Target, a phage-type nuclease 2 domain-containing protein from Candidatus Hakubella thermalkaliphila: MRHKQSKLLSVPRKFLVKDPRGKEVILTEAGWVEHILADHGELASYLEYLEQTITDPDRIYKSQWDNASELYLRRSSIATGPFQGYHIVVVVRWCLESLRLIGVVTTGYVTSDDKIGGELRWQRSNQ
Starting binder, a nanobody of 124 residues: QVQLVESGGGLVQAGGSLRLSCAASRRIPDRYLIAWFRQAPGKEREFVAKIAWATGFATYGDSVKGRFTISRDNAEYLVYLQMDSLKPEDTAVYYCAAYDVVIARYYPERYQYWGQGTQVTVSS

In silico complex, binder last:
């Protein structure tokens, strides 16, 4: 058996989870520190919300800016604090490494806007 | 792409106040960060302040914390830098910059869009 180690799976990470479609998504420690915290320091205590946006989104959209990326939307998911009622968006870029499809979190942000554009790729079932 | 234009620079006495404005050429998407940087002659560019467009959450450089305030006007696509208690060491060209986190990997610099700068001179 030949084990070809993915570069992504060998680095420290905050999470590796599955989305509702069964696709794997990783947030690396570097992605957390160098992109999310560096850009949006206000999200430092919101890591669990970012993870929930991947595992339990309301919608997933194709990126209008990058064919390899999708945007995960979780509506009104922040329960307390200065961003209560805001929606969370997590941006994931899809990579193929050693025949394994892995989504890498590239950034995240909060928004009051429901319309983030792009082709709808997945939607939570009502009821 | 967004275009940014700074205004409000000028000459001011030490201890005085000045308000800079940054106008965007179009609606600023919620995912954007808007920041002020400054550069004095012979020095490297210094982070001053940034604001998350969606929430108005502000972050400041240590040298200006407590004296400068960044804010935004959503409806007018404006970002302000209110500068109080000005010191001669605040003398610099001030630049407005925008960071679109979704396309950042296509640029060598984190902030993709920059204004032309506005001069602030604080006299003793």
């Amino acid at each position: 058996m030949r084990h070809k180690q993915s570069k992504l799976l060998s680095v420290p990470r905050k999470f590796l989870v599955k989305d509702p479609r069964g696709k794997e998504v990783i947030l690396t420690e570097a992605g957390w520190v160098e992109h999310i915290l560096a850009d949006h320091g206000e999200l430092a205590s919101y890591l669990e919300y970012l993870e929930q946006t991947i595992t339990d989104p309301d919608r997933i959209y194709k990126s209008q800016w990058d064919n390899a990326s999708e945007l995960y939307l979780r509506r009104s998911s922040i329960a307390t604090g200065p961003f209560q009622g805001y929606h969370i968006v997590v941006v994931v870029r899809w990579c193929l490494e050693s025949l394994r499809l892995i989504g890498v979190v590239t950034t995240g942000y909060v928004t009051s806007d429901d319309k983030i554009g792009g082709e709808l790729r997945w939607q939570r079932s009502n009821q | 792409q967004v275009q940014l234009v700074e205004s409000g620079g000028g000459l001011v006495q030490a201890g005085g106040s000045l308000r800079l404005s940054c106008a965007a050429s179009r609606r600023i998407p919620d995912r954007y960060l808007i920041a002020w940087f400054r550069q004095a002659p012979g020095k490297e560019r210094e982070f001053v302040a940034k604001i998350a467009w969606a929430t108005g959450f502000a972050t400041y450089g240590d040298s200006v914390k407590g004296r400068f305030t960044i804010s935004r006007d959503n409806a007018e696509y404006l970002v302000y830098l209110q500068m109080d208690s000005l010191k001669p060491e605040d003398t610099a060209v001030y630049y407005c910059a925008a960071y679109d986190v979704v396309i950042a990997r296509y640029y060598p610099e984190r902030y993709q869009y920059w204004g032309q700068g506005t001069q602030v001179t604080v006299s003793s």

The site on the target combines acidic residues (Asp39, Glu42, Asp66, Asp113) with aromatic ones (Trp65, Phe83, Tyr86, Tyr109). Strand residues such as Thr107 and Thr111 lie between them. The starting nanobody reaches it with all three CDRs. In CDR1, Arg27 pairs with Asp113 and Arg31 lies against Trp65 and Tyr109. In CDR2, Lys50 hydrogen-bonds to the backbone of Ala38, and in CDR3 several residues cover Asp39, Trp65 and Asp66.

Poses and outcomes here are all computed, not measured, so experiments might disagree. Each round changes the working design, meaning the best one so far, and residues are numbered sequentially along each chain.

## Round 1: Lys50 and Tyr99

Q: Binder Lys50, in CDR2, hydrogen-bonds to the backbone of target Ala38. Tyr99, in CDR3, hydrogen-bonds to Asp39 and rests against it. What does Lys50Tyr/Tyr99His do?

A: The pair is predicted to diminish binding severely, so the starting design stays. The model no longer settles on a reliable pose, leaving no new contacts to read. Both changes touch the area around Asp39, and this round cannot say which one matters.

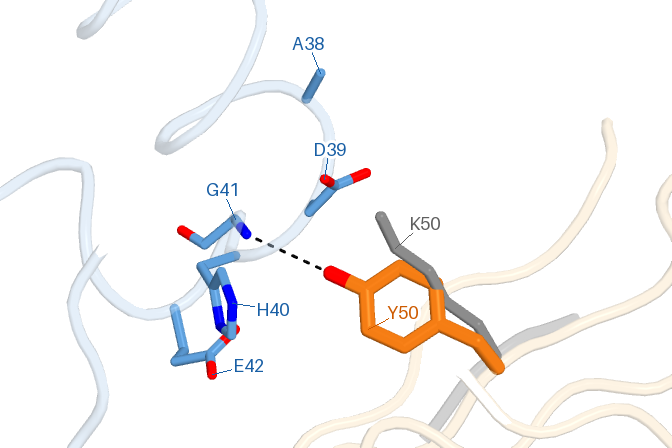
Close-up of Lys50Tyr near target residues Ala38, Asp39, His40, Gly41 and Glu42, with the old side chain gray, the new one orange and the target's residues blue. The close-ups each come from a single predicted structure, whose polar contacts are dashed; the description keeps to bonds found in a majority of the models.

## Round 2: Ala54 and Val101

Q: Ala54, in CDR2, offers only a hydrogen bond from its backbone to target Tyr86, while Val101, in CDR3, touches Thr107. How does Ala54Lys/Val101Ile fare?

A: This version is expected to be a stronger binder, and both changes are carried forward. Lys54 now lies along Tyr86, Val110 and Thr111 and hydrogen-bonds to Ser112. Ile101 reaches Asp39 and Tyr109 as well as Thr107. Longer side chains probably cover more of the target here, though the gain belongs to the pair.

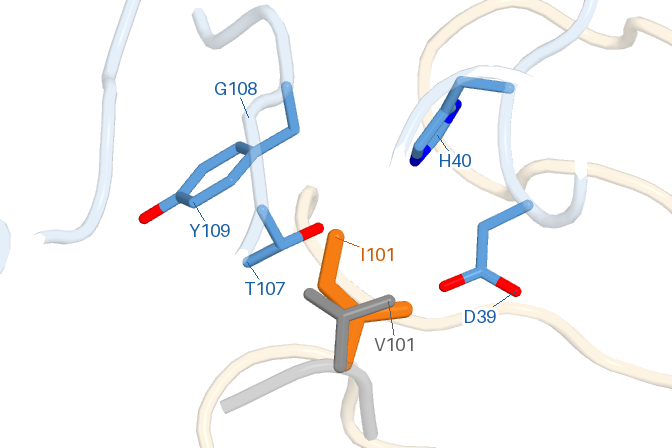
Close-up of Val101Ile with target residues Asp39, His40, Thr107, Gly108 and Tyr109.

## Round 3: Ile101 and Ile103

Q: In CDR3, Ile101 now touches Asp39, Thr107 and Tyr109, and Ile103 sits against Trp65. What follows from Ile101Pro/Ile103Leu?

A: Binding is predicted to diminish, and the working design is kept. Pro101 holds only Thr107, while Leu103 still meets Trp65. Nearby, Arg105 loses its salt bridge with Asp39, and Tyr106 loses its contacts with Asp66 and Ser69. The smaller reach of proline may contribute, but the two changes are not separated.

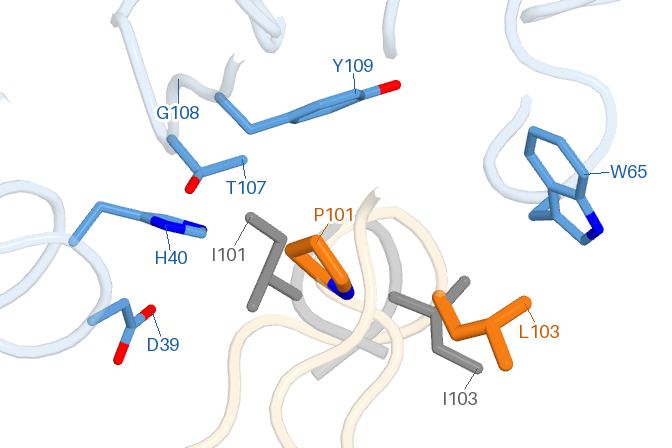
Close-up of Ile101Pro and Ile103Leu with target residues Asp39, His40, Trp65, Thr107, Gly108 and Tyr109.

## Round 4: Phe57

Q: Phe57, in CDR2, lies against target Gly41 and Glu42. Can an aliphatic side chain do the job, as in Phe57Ile?

A: The variant is expected to be a much weaker binder, so Phe57 stays. Ile57 still touches Glu42 and adds Phe83, but it gives up Gly41. Contacts made by Arg105 and Tyr106 in CDR3 disappear too. Losing the broad aromatic ring is a plausible cause, though the local contacts alone hardly account for so large a drop.

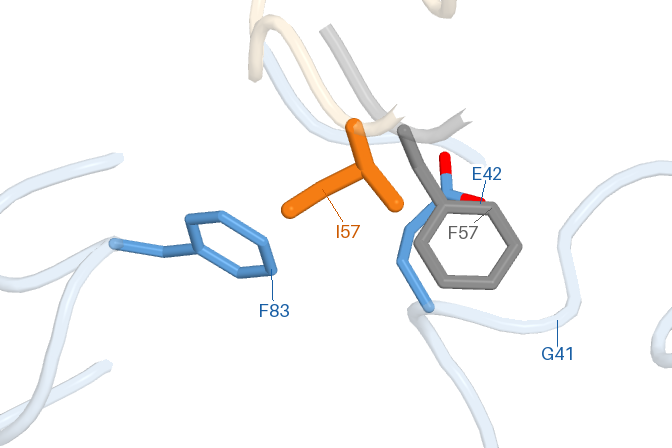
Close-up of Phe57Ile with target residues Gly41, Glu42 and Phe83.

## Round 5: Arg27 and Arg105

Q: Arg27, in CDR1, forms a salt bridge with Asp113. Arg105, in CDR3, forms one with Asp39 and also contacts His35, including its backbone. What if both charges go, with Arg27His/Arg105Ser?

A: Predicted binding is about the same, and the working design is retained. His27 finds no lasting partner, and Ser105 only grazes Val91, Thr106 and Thr107. Perhaps these salt bridges add little, or perhaps one change offsets the other.

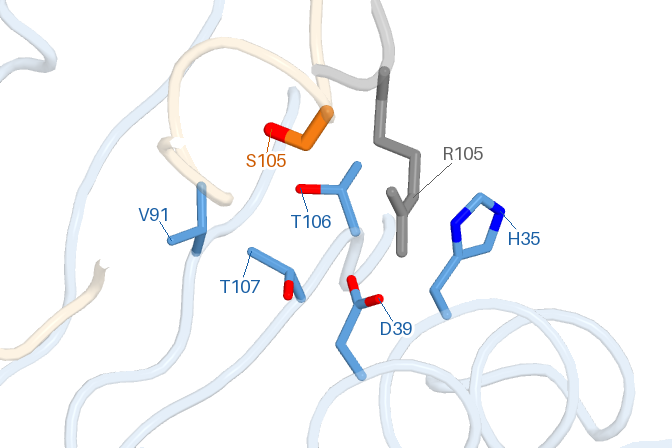
Close-up of Arg105Ser with target residues His35, Asp39, Val91, Thr106 and Thr107.

## Round 6: Leu33

Q: Leu33, in CDR1, rests against Asp39. What does the smaller, polar side chain of Leu33Ser do there?

A: It is predicted to diminish binding, and leucine remains. Ser33 makes no lasting contact with the target. Ile101 picks up His40, but Lys54 lets go of Val110. Serine is probably too small to replace the surface leucine covers.

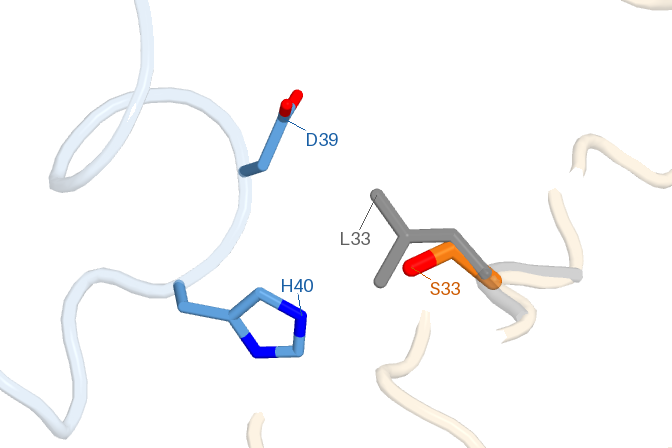
Close-up of Leu33Ser with target residues Asp39 and His40.

## Round 7: Ile103

Q: Ile103 still sits against target Trp65. How does a long, charged side chain compare, in Ile103Arg?

A: The change is predicted to boost binding, and Arg103 joins the working design. It covers the same Trp65, while Arg105 loses its contacts with His35 and Asp39. The contact list therefore doesn't explain the gain. One possibility is that arginine's flat, charged end suits the aromatic face of tryptophan.

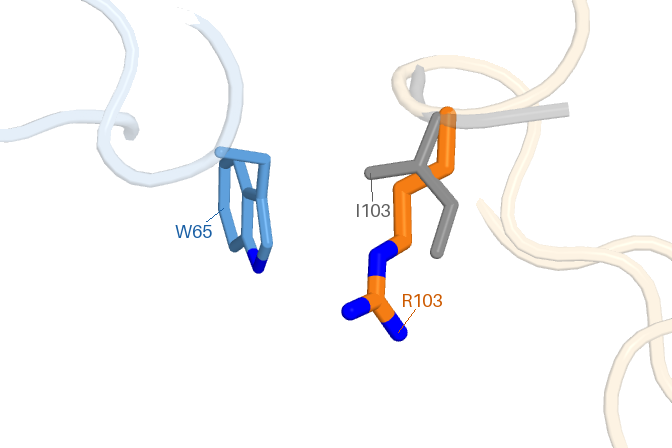
Close-up of Ile103Arg with target residue Trp65.

## Round 8: Lys50 alone

Q: Lys50 now forms a salt bridge with Asp39 as well as its hydrogen bond to the backbone of Ala38. What happens with Lys50Tyr by itself?

A: The variant is expected to be a far weaker binder, and Lys50 stays. No dependable pose emerges. Tyrosine carries no positive charge to answer Asp39, which is a likely reason. This shows that the change at position 50 is damaging without any help from position 99.

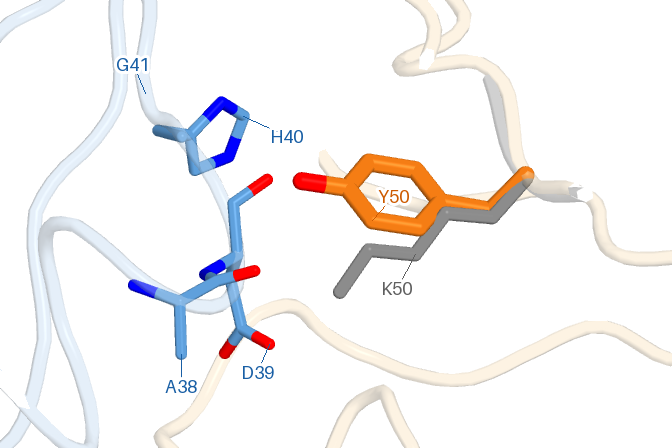
Close-up of Lys50Tyr, laid onto the working design's pose, with target residues Ala38, Asp39, His40 and Gly41.

## Round 9: Arg31

Q: Arg31, in CDR1, lies across Trp65 and Tyr109. What does Arg31Pro do to that arrangement?

A: Binding is predicted to diminish drastically, so the arginine is kept. The model again finds no trustworthy pose. Proline is shorter and uncharged, and it also restricts the backbone, so it probably cannot stand in for arginine between these two aromatic residues.

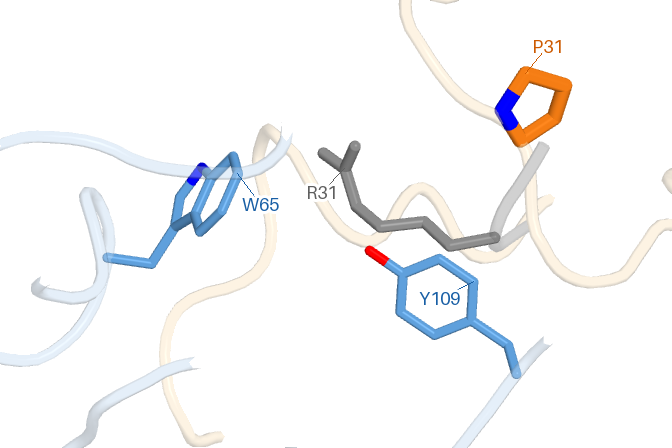
Close-up of Arg31Pro, laid onto the working design's pose, with target residues Trp65 and Tyr109.

## Round 10: Leu33 and Tyr106

Q: Leu33 touches Asp39, and Tyr106, in CDR3, touches Asp66. Might charged side chains suit these places, as in Leu33Lys/Tyr106Asp?

A: The pair is expected to be a weaker binder and is not carried forward. Lys33 does find partners: His40, the backbone of Asp39, and Glu42 through a salt bridge. Asp106, however, has no steady contact, and Lys50 loses its hydrogen bond to the backbone of Ala38. The new polar contacts apparently don't repay what is lost elsewhere.

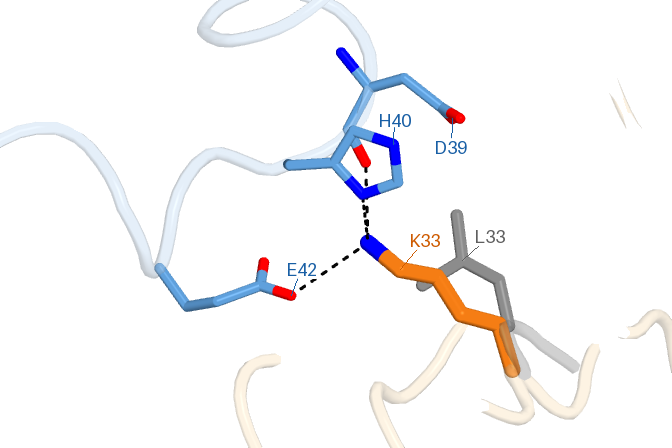
Close-up of Leu33Lys with target residues Asp39, His40 and Glu42.

## Round 11: Asp30 and Arg105

Q: Asp30, in CDR1, hydrogen-bonds to Thr111 and to the backbone of Ser112, despite sitting near the like-charged Asp113. Arg105 currently has no steady contact. What does Asp30Tyr/Arg105Asp bring?

A: A large loss of binding is predicted, and both original residues stay. No reliable pose remains. Tyrosine lacks the charge and compact shape of aspartate, and Arg105Asp adds negative charge facing an acidic site. Either could be responsible.

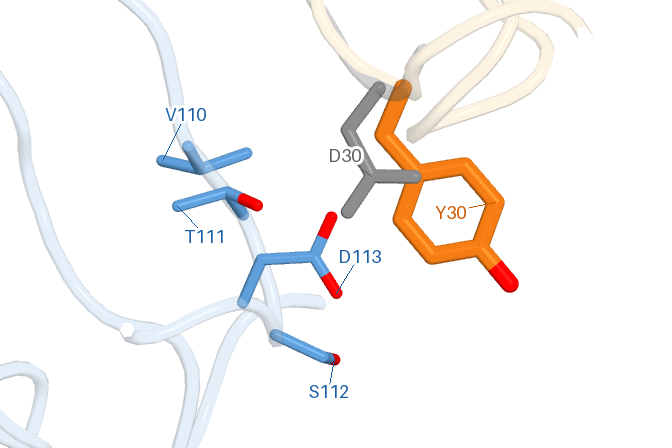
Close-up of Asp30Tyr, laid onto the working design's pose, with target residues Val110, Thr111, Ser112 and Asp113.

## Round 12: Lys54 and Arg103

Q: Lys54 touches Tyr86, Val110 and Thr111 and hydrogen-bonds to Ser112, while Arg103 covers Trp65. Does Lys54Tyr/Arg103Lys preserve this?

A: No; the variant is expected to be a much weaker binder, and the working design stands. The nanobody shifts to a different pose, in which Tyr54 meets Pro82 and Lys103 has no steady partner. With the whole pose moved, the loss can't be assigned to either change.

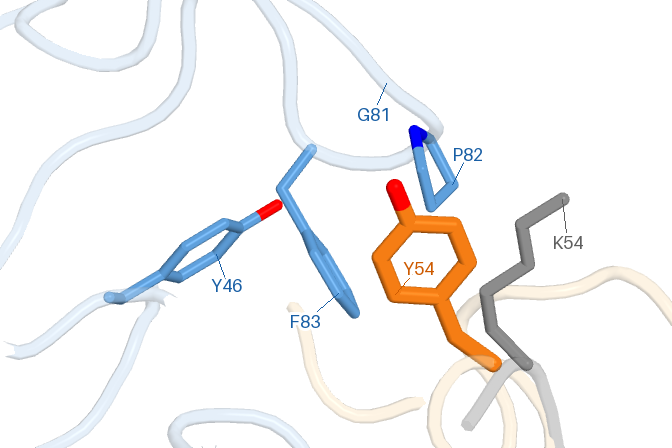
Close-up of Lys54Tyr in the new pose, with the old binder laid onto it, and target residues Tyr46, Gly81, Pro82 and Phe83.

## Round 13: Leu33 and Tyr99

Q: Leu33 rests on Asp39, which Tyr99 now only brushes. How does Leu33Ser/Tyr99Phe turn out?

A: It is predicted to diminish binding, so neither change is kept. Ser33 and Phe99 both lack lasting contacts. Ile101, Val102 and Arg105 gain some, with Asp39, Tyr109 and His35 respectively, but not enough to compensate. Losing leucine's bulk fits the result of Leu33Ser alone, while the share due to Tyr99Phe stays unknown.

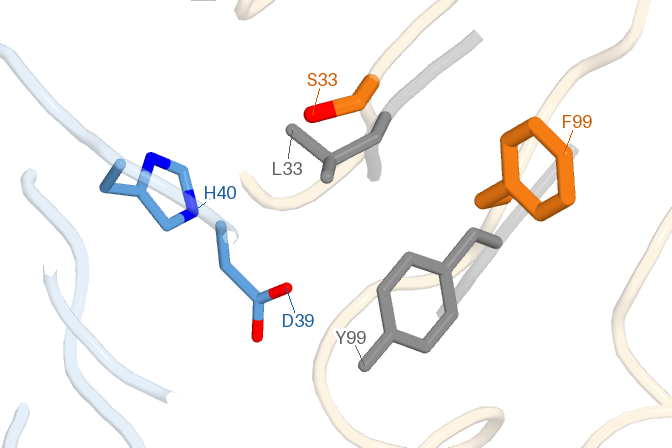
Close-up of Leu33Ser and Tyr99Phe with target residues Asp39 and His40.

## Round 14: Asp30 and Tyr99

Q: Asp30 keeps its hydrogen bonds to Thr111 and the backbone of Ser112, and Tyr99 still makes only slight contact with Asp39. What is the effect of Asp30Thr/Tyr99Asn?

A: The pair is expected to be a far weaker binder, and the working design is unchanged. The model gives no pose worth reading. Threonine is polar but uncharged, so it may not replace aspartate here, though Tyr99Asn could also share the blame.

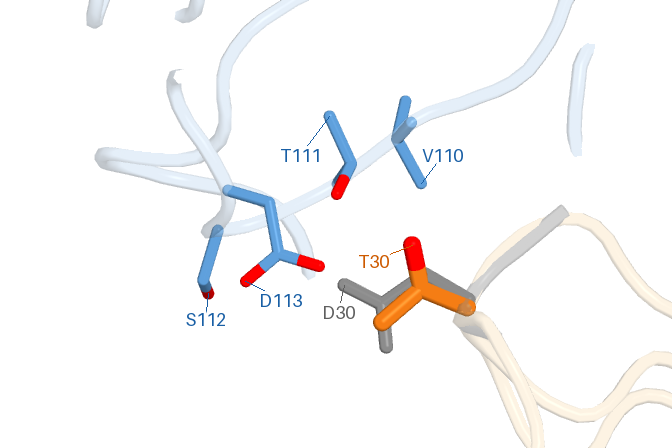
Close-up of Asp30Thr, laid onto the working design's pose, with target residues Val110, Thr111, Ser112 and Asp113.

## Round 15: Arg31 and Arg103

Q: Two arginines meet Trp65, and Arg31 also touches Tyr109. What if both lose their charge, in Arg31Ile/Arg103Tyr?

A: Binding is predicted to diminish greatly, and both arginines remain. Once more no dependable pose appears. The loss of two positive charges beside an aromatic, partly acidic surface is a reasonable suspect, but the round doesn't divide the damage between them.

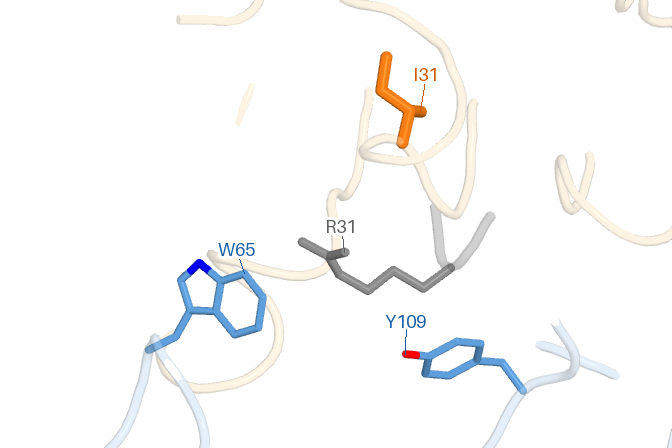
Close-up of Arg31Ile, laid onto the working design's pose, with target residues Trp65 and Tyr109.

## Round 16: Phe57 and Ala104

Q: Phe57 lies against Gly41 and Glu42, and Ala104, in CDR3, has no steady contact. What does Phe57Tyr/Ala104Pro change?

A: The pair is predicted to boost binding, and both changes enter the working design. Tyr57 keeps the old contacts and adds His40, while Pro104 meets Trp65 and Asp66. Asp100 also gains a hydrogen bond to Trp65. Tyrosine keeps the aromatic ring and adds a polar group, which may suit this spot, but the credit is shared.

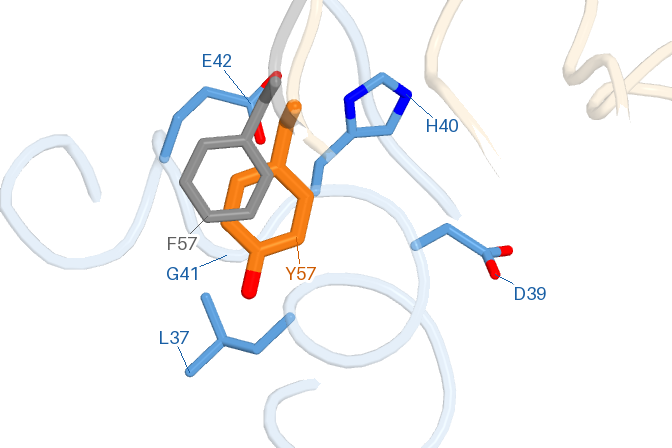
Close-up of Phe57Tyr with target residues Leu37, Asp39, His40, Gly41 and Glu42.

## Round 17: Arg103

Q: Arg103 covers Trp65. Is another positive charge just as good, in Arg103Lys?

A: The variant is expected to be a weaker binder, so arginine stays. Lys103 still touches Trp65, but Tyr57 loses His40 and Asp100 loses its hydrogen bond to Trp65. Since the charge is kept, arginine's larger, flatter end group may be what matters.

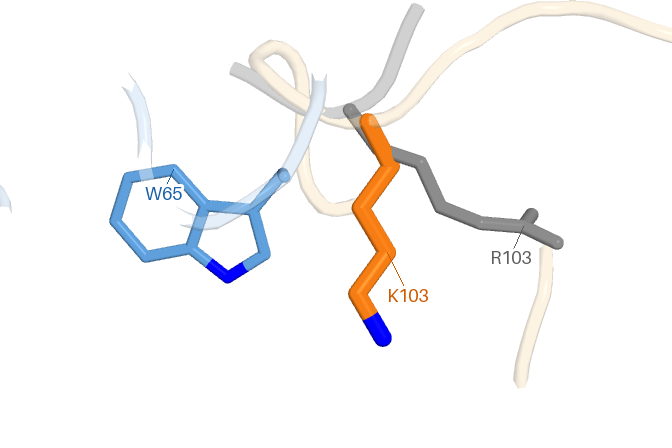
Close-up of Arg103Lys with target residue Trp65.

## Round 18: Lys54 and Tyr57

Q: Lys54 contacts Tyr86 and Thr111 and hydrogen-bonds to Ser112, and Tyr57 touches His40, Gly41 and Glu42. What does trimming both do, in Lys54Gly/Tyr57Phe?

A: It is predicted to diminish binding severely, and neither change is adopted. Gly54 barely meets Tyr86, and Phe57 loses His40. Glycine has no side chain to reach the target, a likely part of the loss, though the two changes come together.

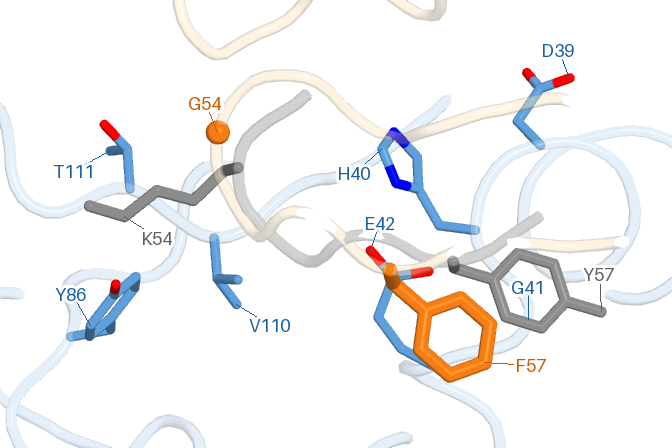
Close-up of Tyr57Phe and Lys54Gly with target residues Asp39, His40, Gly41, Glu42, Tyr86, Val110 and Thr111.

## The final design

The best design overall is the one from Round 16. It carries Ala54Lys, Phe57Tyr, Val101Ile, Ile103Arg and Ala104Pro, and is expected to be a much stronger binder than the start.

Final binder: QVQLVESGGGLVQAGGSLRLSCAASRRIPDRYLIAWFRQAPGKEREFVAKIAWKTGYATYGDSVKGRFTISRDNAEYLVYLQMDSLKPEDTAVYYCAAYDIVRPRYYPERYQYWGQGTQVTVSS

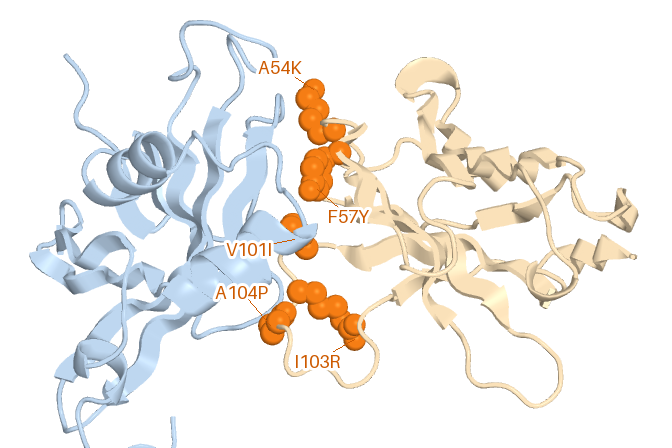
The whole final complex, with the target pale blue, the binder pale orange and the side chains that differ from the start shown as orange spheres.

## What this target wants from a binder

The predictions favor positive charge in two places. Lys50 answers Asp39 and the backbone of Ala38, and tyrosine fails there even as a single change. Arg31 serves the Trp65 and Tyr109 area, where proline alone is very costly. Against Trp65, position 103 favors arginine over both isoleucine and lysine, each compared singly.

Position 57 wants an aromatic side chain beside Gly41 and Glu42. Isoleucine does badly there, and tyrosine appears in the best design, although it arrived with Pro104. Leu33 should keep its bulk near Asp39, since serine weakens predicted binding by itself.

Other lessons are less certain because the changes came in pairs. Lys54 and Ile101 look favorable for reaching Tyr86, Ser112 and Thr107. Asp30 seems worth keeping near Thr111 and Ser112, as both replacements tried there came with large losses. Tyr99 was never tested alone. Arg27 and Arg105 look more tolerant, at least when changed together to histidine and serine.

What the predictions advise avoiding is the loss of charge at Lys50, proline at Arg31, and a side chain without an aromatic ring at position 57.